# Fitting an antibody to the loops of YocH

How does an antibody grip a surface made mostly of loops? This site on the Clostridium cell wall-binding protein YocH mixes threonines, glycines and prolines with larger hydrophobic side chains, so a binder must cover nonpolar patches while accommodating polar backbone.

The target sequence is: MVSTAYTGDTITYTGTTPVRDPNGISTIAVDPSIIPLGSKVYIPGYGMAIAADTGGAIKGNKIDLFLNSENDCINWGVQTVSLYIIAYPGEW

The starting antibody Fv is: VH: QVQLQESGPGLVKPSQTLSLTCSFSGFSLNTFLVVVGWIRQPSGKGLEWLAHISWDDLKHYNPSLKSRLTISKDTSKNQVSLKITSVTAADTAVYFCARLGLLGQPNDDWGQGTLVTVSS VL: DIQMTQSTSSLSASVGDRVTITCRASQDILKFLSWYQQKPGKAVKLLIYYTSRLHSGVPSRFSGSGSGTDYTLTISSLQQEDFATYFCLQNLRPPYTFGQGTKLEIK

Folding the sequences together gives this model.
Amino acid sequence: MVSTAYTGDTITYTGTTPVRDPNGISTIAVDPSIIPLGSKVYIPGYGMAIAADTGGAIKGNKIDLFLNSENDCINWGVQTVSLYIIAYPGEW
Amino acid sequence: QVQLQESGPGLVKPSQTLSLTCSFSGFSLNTFLVVVGWIRQPSGKGLEWLAHISWDDLKHYNPSLKSRLTISKDTSKNQVSLKITSVTAADTAVYFCARLGLLGQPNDDWGQGTLVTVSS
Amino acid sequence: DIQMTQSTSSLSASVGDRVTITCRASQDILKFLSWYQQKPGKAVKLLIYYTSRLHSGVPSRFSGSGSGTDYTLTISSLQQEDFATYFCLQNLRPPYTFGQGTKLEIK
């Protein structure tokens, strides 16, 4: 997966608060045709996340990671990451 | 075991504010991806989602009624409340409280409903 | 906002029949479709969530399928206790919206 980062949003596409929690479950934006919304995932270097968001530029093997500040997003930049689907929607 | 019980006034006069309380047990509103909300059904008609409040403290309102609706919670009492201002006969319905799961979560339980009639 | 349509408002069937109820969304709801059963004097019950997942305690004669905008609930062999009104709900994103309901009546 090619990853970018975003911040500043107050609500996700699915109507939840975007969250960055390195010790819990963070929010990511996905292409729903690749990663179903409601999936729980693990991303080495980022942590556990839920696919709760989407965006027009987030298609195919691209994901967008929610972070707490613009500086954090700049420091992340564009990175290729591994993503492991821990559970699909309704499995957890 | 999960239970939800609606409490309301039964009869409300036009232009007044309708106040509803949901008292629940068997779950916490702080459960990840869980909401508690209100759905209504006029006699012989379909279900209409009105509002919910979530574990992350977000509130969502049906936009067709948004300016008239206020949802709130009291976590210490396991209660969620709804107010509807400036009621008319169109607000006559059975009002249900429900727990709903988001993003494919299986949590779903409804109260029995309470009838509210708006009449002069 | 996402509109949900159940084109059939009532349906007559006999015990033992296979029954299919349909629900259409005005846009792709990404399988966030639930089916509910309502009987007079009873709490509304979830049957199916996320298109096809059976809620706890729901008999296996109930099943759901669909994707995109088109979804179905199937009862494989109708029982006497299944006569009720069935609603679909989209819960992809607020405002959540219900179909208008399909009343299943005994022939």
């Amino acid at each position: 997966m090619v990853s970018t980062a975003y911040t500043g949003d107050t609500i996700t596409y699915t109507g939840t608060t975007p969250v960055r929690d390195p010790n819990g479950i963070s929010t990511i934006a996905v292409d729903p045709s690749i990663i179903p919304l409601g999936s729980k995932v693990y991303i080495p270097g980022y942590g556990m996340a839920i696919a709760a968001d989407t965006g027009g530029a987030i298609k195919g093997n691209k994901i967008d990671l929610f972070l707490n500040s613009e500086n954090d997003c700049i420091n992340w930049g564009v990175q290729t990451v591994s993503l492991y689907i821990i559970a699909y929607p309704g499995e957890w | 075991q999960v239970q939800l019980q609606e409490s309301g006034p039964g009869l409300v006069k036009p232009s007044q504010t309708l106040s509803l309380t949901c008292s629940f047990s068997g779950f916490s509103l702080n459960t990840f991806l869980v909401v508690v909300g209100w759905i209504r059904q006029p006699s012989g008609k379909g279900l209409e989602w009105l509002a919910h409040i979530s574990w992350d403290d977000l509130k969502h309102y049906n936009p067709s009624l948004k300016s008239r609706l206020t949802i709130s919670k009291d976590t210490s009492k396991n209660q969620v409340s709804l107010k509807i201002t400036s009621v008319t006969a169109a607000d006559t319905a059975v009002y249900f409280c429900a727990r709903l799961g988001l993003l494919g979560q299986p949590n779903d339980d409804w109260g029995q409903g309470t009838l509210v009639t708006v009449s002069s | 906002d996402i509109q949900m349509t159940q084109s059939t408002s009532s349906l007559s069937a006999s015990v033992g029949d296979r029954v299919t109820i349909t629900c259409r969304a005005s846009q792709d709801i990404l399988k966030f479709l639930s089916w509910y059963q309502q009987k007079p004097g009873k709490a509304v019950k979830l049957l199916i969530y996320y298109t096809s997942r059976l809620h706890s305690g729901v008999p296996s004669r109930f099943s759901g399928s669909g994707s995109g905008t088109d979804y179905t609930l199937t009862i494989s062999s109708l029982q006497q206790e299944d006569f009720a009104t069935y609603f679909c709900l989209q819960n992809l994103r607020p405002p959540y919206t219900f179909g208008q309901g399909t009343k299943l009546e005994i022939k």

All structures and binding outcomes here come from computed models of the complex, not from measurements. Binder residues are marked VH or VL and numbered sequentially along each chain. Each variant is built on the incumbent, the best design so far, and its swaps carry forward only if it is predicted to bind better.

## 1. VH L58V

Is the VH L58V variant a poorer binder than the starting design? Yes, it is predicted to be far poorer. In CDR-H2, VH L58 rests against target T16 and T17, whereas the variant has no reliable modelled placement. Valine is shorter and branches nearer the backbone, so it may not reach the threonines.

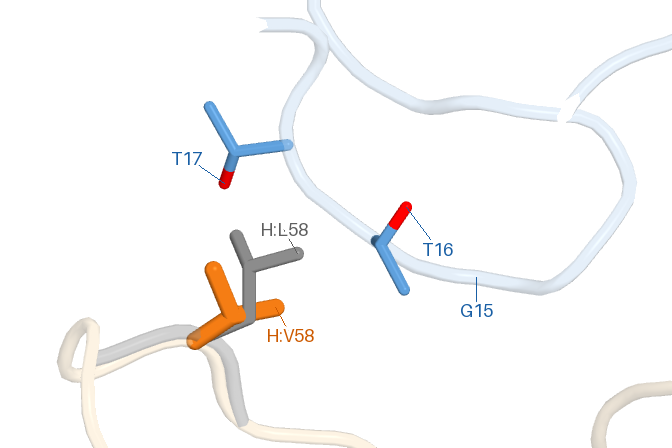
VH L58V is overlaid on the earlier pose, with the old side chain gray, the new one orange and target G15, T16 and T17 blue. Here and below, any dashes link polar atoms that lie close in one sampled model; the text goes by what most predictions agree on, which may be fewer bonds.

## 2. VH H60T and VL Y50M

Will VH H60T with VL Y50M let the binder engage more strongly? No, far less strongly, by prediction. VH H60 touches target G15 and hydrogen-bonds to its backbone, while VL Y50 lies against target P89. With both rings replaced, no dependable pose emerges, and either swap could be responsible.

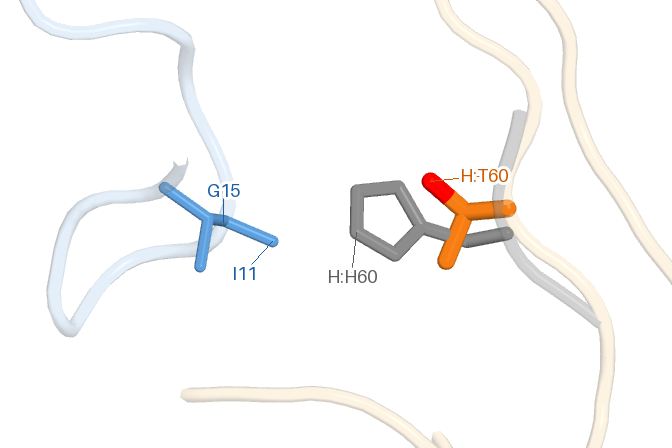
VH H60T is overlaid on the earlier pose near target I11 and G15.

## 3. VH G104L and VL Y50F

Does the variant with VH G104L and VL Y50F gain or lose affinity? It loses a great deal of predicted affinity. The incumbent's VH G104 makes a backbone-to-backbone hydrogen bond with target G90, and VL Y50 meets the neighbouring target P89. The variant's placement is uncertain. Leucine may crowd CDR-H3, but the missing tyrosine hydroxyl could also matter.

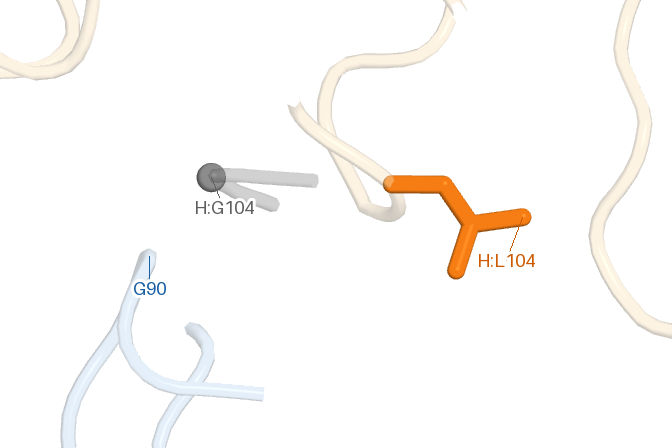
VH G104L is overlaid on the earlier pose near target G90.

## 4. VH S54L and VL Y96W

Does VH S54L with VL Y96W at least match the incumbent? Yes, it surpasses it in the prediction and takes its place. VH S54 has no stable contact, but leucine reaches target T16, plausibly suiting the threonine's methyl group. Neither residue at VL 96 holds a target contact, though an indirect contribution remains possible.

Elsewhere, VL P94 meets target G15. VH F32 leaves target I50, VH L103 leaves target L37, and VH D56 loses its hydrogen bond to the target T17 backbone.

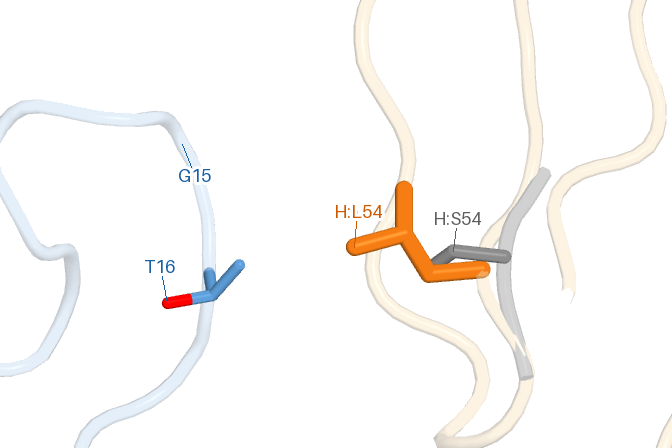
VH S54L is shown with target G15 and T16.

## 5. VH F32Y

Is the VH F32Y variant a poorer binder than the incumbent? No, it is predicted to be better, and the swap is kept. Either ring in CDR-H1 lies against target I25 and W92. Meanwhile, VH D56 loses its remaining hydrogen bond to target T17, VH L103 leaves target A52, and VL R53 leaves target G90. These contacts do not explain the gain.

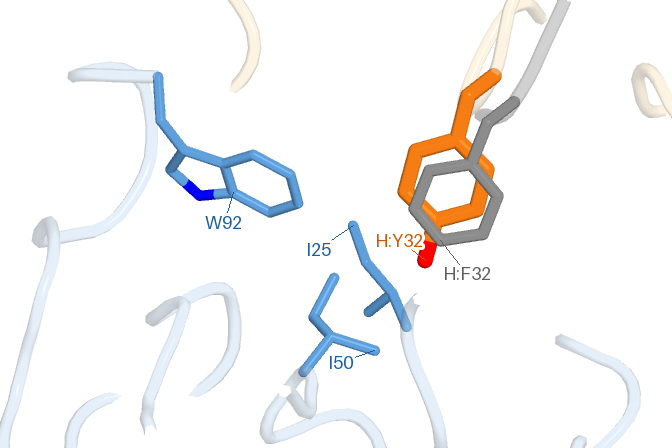
VH F32Y is shown with target I25, I50 and W92.

## 6. VL R53L

Will VL R53L make the binder hold on more tightly? No, modelled binding is about the same, so arginine stays. In CDR-L2, it hydrogen-bonds to the target P89 backbone and forms a salt bridge with target E91. Leucine instead leans on target G90, while VH D56 regains a hydrogen bond to target T17. The exchanges may roughly cancel.

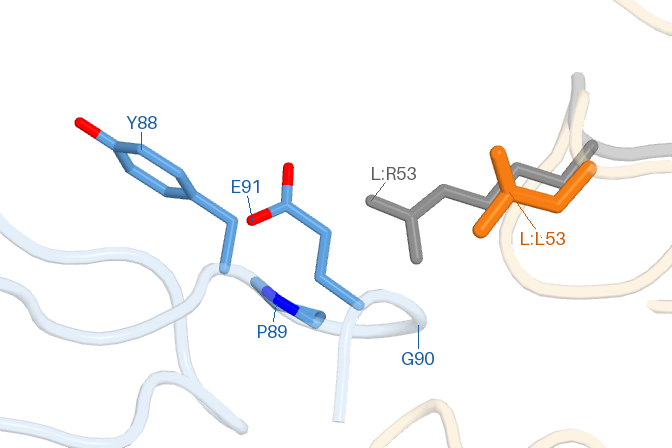
VL R53L is shown with target Y88 through E91.

## 7. VH Y32F and VH L103F

Does affinity rise or fall with VH Y32F and VH L103F? It is predicted to fall. VH L103 touches target T14 and G38, and phenylalanine adds target T16, I50 and A52. However, VH 32 loses target W92 and VH L33 loses target I50. The variant also undoes the helpful tyrosine swap, so the blame cannot be pinned on VH 103.

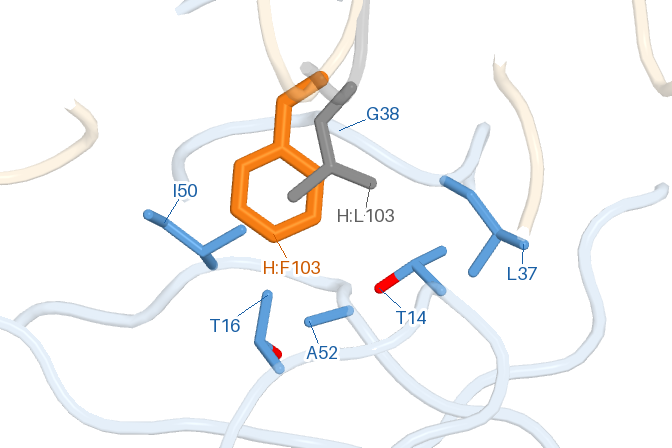
VH L103F is shown with target T14, T16, G38, I50 and A52.

## 8. VH L103V

Does VH L103V clear the bar set by the incumbent? No, its predicted binding falls short. Valine keeps target T14 and G38 and adds I50, but VH Y32 parts from target W92. A shorter side chain in CDR-H3 may change how the neighbouring loops settle.

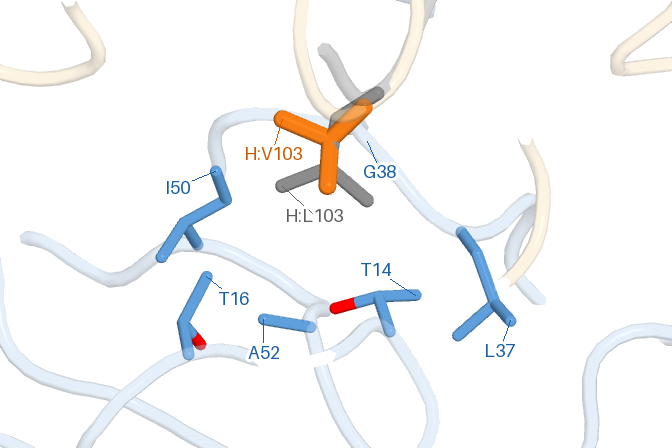
VH L103V is shown with target T14, G38 and I50.

## 9. VH L102P

Is the VH L102P variant a weaker binder? Yes, far weaker in the model. Leucine only grazes target T14 and T16, and proline holds no lasting contact. The pose shifts, separating VH Y32 from target I25 and W92, and VH L33 from target I50. Proline's constrained backbone probably reshapes CDR-H3.

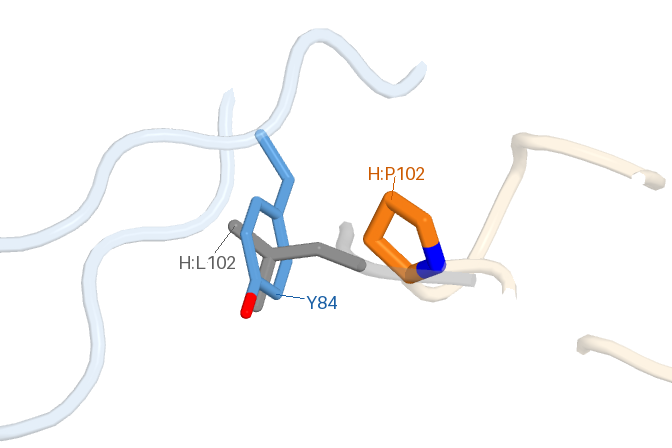
VH L102P is shown near target Y84, with the old binder overlaid on the new pose.

## 10. VL R53F

Will VL R53F let the binder engage more strongly? No, about as strongly by prediction, so the incumbent stands. Phenylalanine trades arginine's hydrogen bond and salt bridge for packing against target G90 and E91. VL Y49 now touches target G90 and hydrogen-bonds to its backbone, while VH Y32 loses target W92. Again the charge appears replaceable.

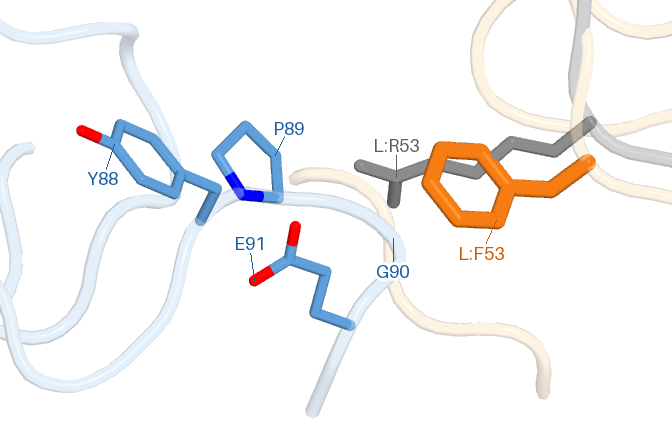
VL R53F is shown with target Y88 through E91.

## 11. VL L92Y

Does the VL L92Y variant gain or lose affinity? It loses predicted affinity. In CDR-L3, leucine sits against target Y13, and tyrosine keeps that contact while adding target T14. The contacts alone do not explain the loss, though a rigid ring may fit less comfortably here.

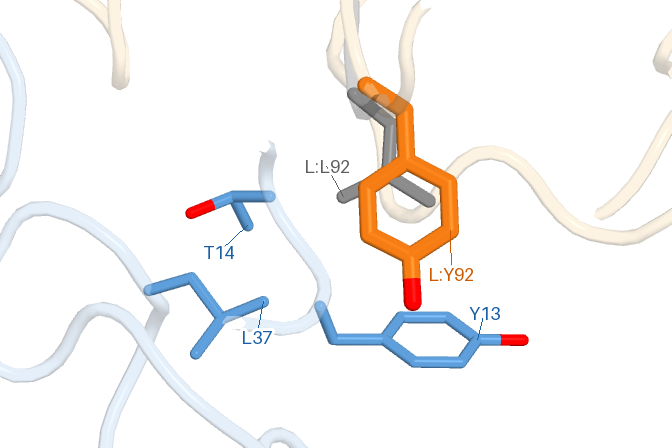
VL L92Y is shown with target Y13, T14 and L37.

## 12. VL R53W and VL L92F

Is VL R53W with VL L92F at least as good as the incumbent? No, it is expected to bind less well. Tryptophan replaces arginine's polar links with packing against target G90 and E91. Phenylalanine spreads from target Y13 to T14 and L37, and VH Y32 loses target W92. Earlier variants cast suspicion on the ring at VL 92, but neither swap is tested alone.

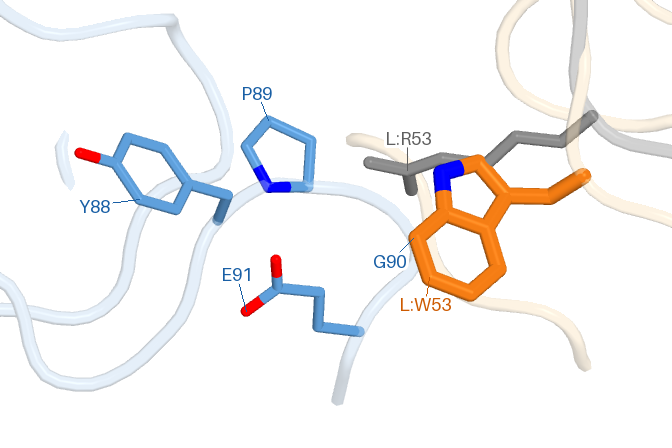
VL R53W is shown with target Y88 through E91.

## 13. VH G104M and VL L92H

Do VH G104M and VL L92H make a poorer binder? Yes, a far poorer one by prediction. In the incumbent, VH G104 skims target P89 and G90, and VL L92 meets target Y13. The variant cannot be placed reliably. Both variants replacing this glycine fare badly, suggesting a need for smallness or flexibility, although each carries another swap.

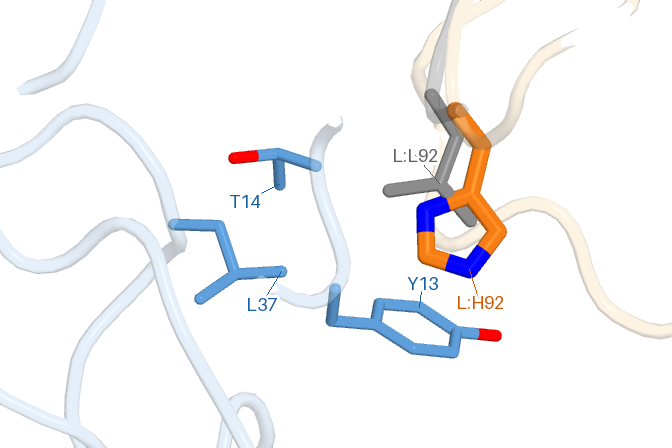
VL L92H is overlaid on the earlier pose near target Y13, T14 and L37.

## 14. VH L103N and VL R93M

Will VH L103N with VL R93M strengthen binding? No, computed binding is much weaker. Asparagine puts a polar amide where leucine meets target T14 and G38. Methionine replaces an arginine that touches target Y13 and hydrogen-bonds to its backbone. No trustworthy pose results, and either change could be the cause.

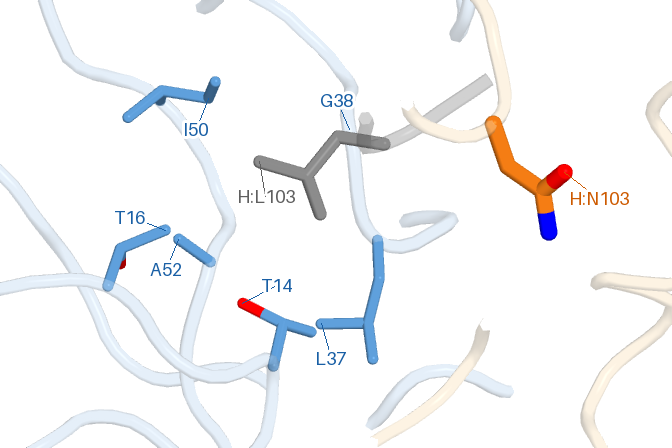
VH L103N is overlaid on the earlier pose near target T14, G38 and I50.

## 15. VL L30A and VL Y50T

Is affinity gained or lost with VL L30A and VL Y50T? The model predicts a loss. VL L30 rests on target P32, which alanine only brushes, and threonine gives up the contact between VL Y50 and target P89. Both smaller side chains leave a proline less covered, a plausible cost whose shares are unknown.

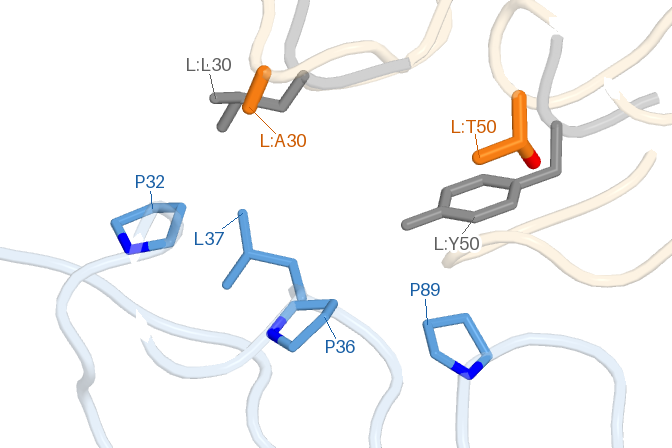
VL L30A and VL Y50T are shown with target P32, P36, L37 and P89.

## 16. VH L103M

Does VH L103M measure up to the incumbent? No, its predicted binding falls far short. Leucine's packing against target T14 and G38 disappears, and methionine finds no consistent partner. Hydrophobicity alone seems insufficient, and leucine's branched shape may matter.

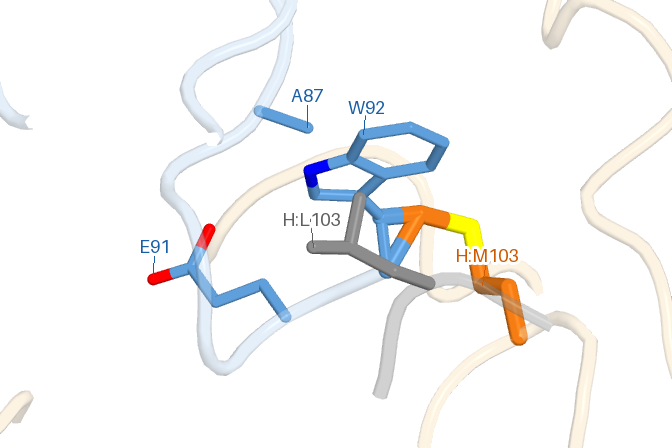
VH L103M is shown near target A87, E91 and W92, with the old binder overlaid on the new pose.

## 17. VH Y32H

Is the VH Y32H variant a poorer binder than the incumbent? Yes, it is predicted to be poorer. Tyrosine lies against target I25 and W92, while histidine holds neither. Its smaller, more polar ring probably suits this hydrophobic patch less well.

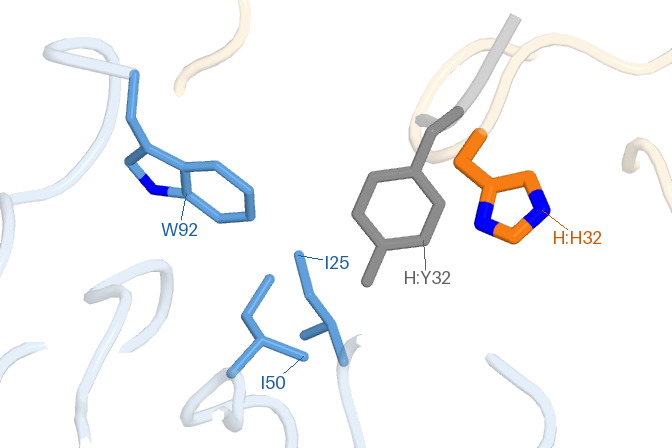
VH Y32H is shown with target I25, I50 and W92.

## What this target wants

The best design carries VH F32Y, VH S54L and VL Y96W. Its interface is confidently modelled, and it is predicted to bind far better than the start.

Its sequence is: VH: QVQLQESGPGLVKPSQTLSLTCSFSGFSLNTYLVVVGWIRQPSGKGLEWLAHILWDDLKHYNPSLKSRLTISKDTSKNQVSLKITSVTAADTAVYFCARLGLLGQPNDDWGQGTLVTVSS VL: DIQMTQSTSSLSASVGDRVTITCRASQDILKFLSWYQQKPGKAVKLLIYYTSRLHSGVPSRFSGSGSGTDYTLTISSLQQEDFATYFCLQNLRPPWTFGQGTKLEIK

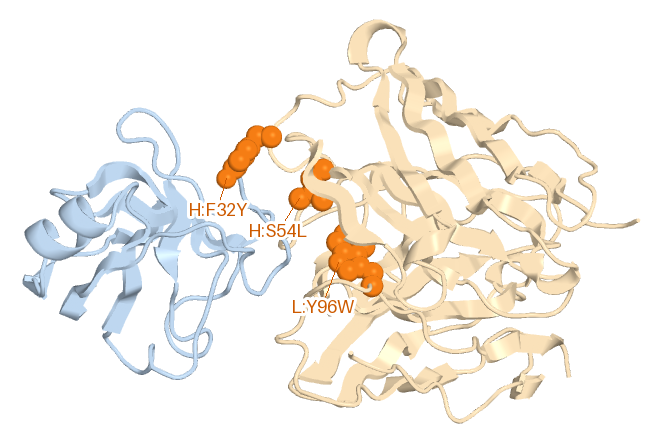
The final complex shows the target in pale blue, the binder in pale orange and the changed side chains as orange spheres.

The predictions favor well-fitted nonpolar packing over simply adding contacts. Single swaps support tyrosine at VH 32 against target I25 and W92, and leucine at VH 58 against target I11 and T16, at VH 103 against target T14 and G38, and at VL 92 against target Y13.

Paired swaps give less certain support to VH L54 on target T16, together with VL W96, and to VL L30 and VL Y50 over the target prolines. The same caution applies to glycine at VH 104 and to the hydrogen bonds from VH H60 and VL R93 to the target backbone. VL 53 is more permissive, accepting arginine, leucine or phenylalanine about equally.

The predictions argue against proline at VH 102, histidine at VH 32, rings at VL 92, shortening VH L58, and treating other hydrophobic side chains as interchangeable with VH L103.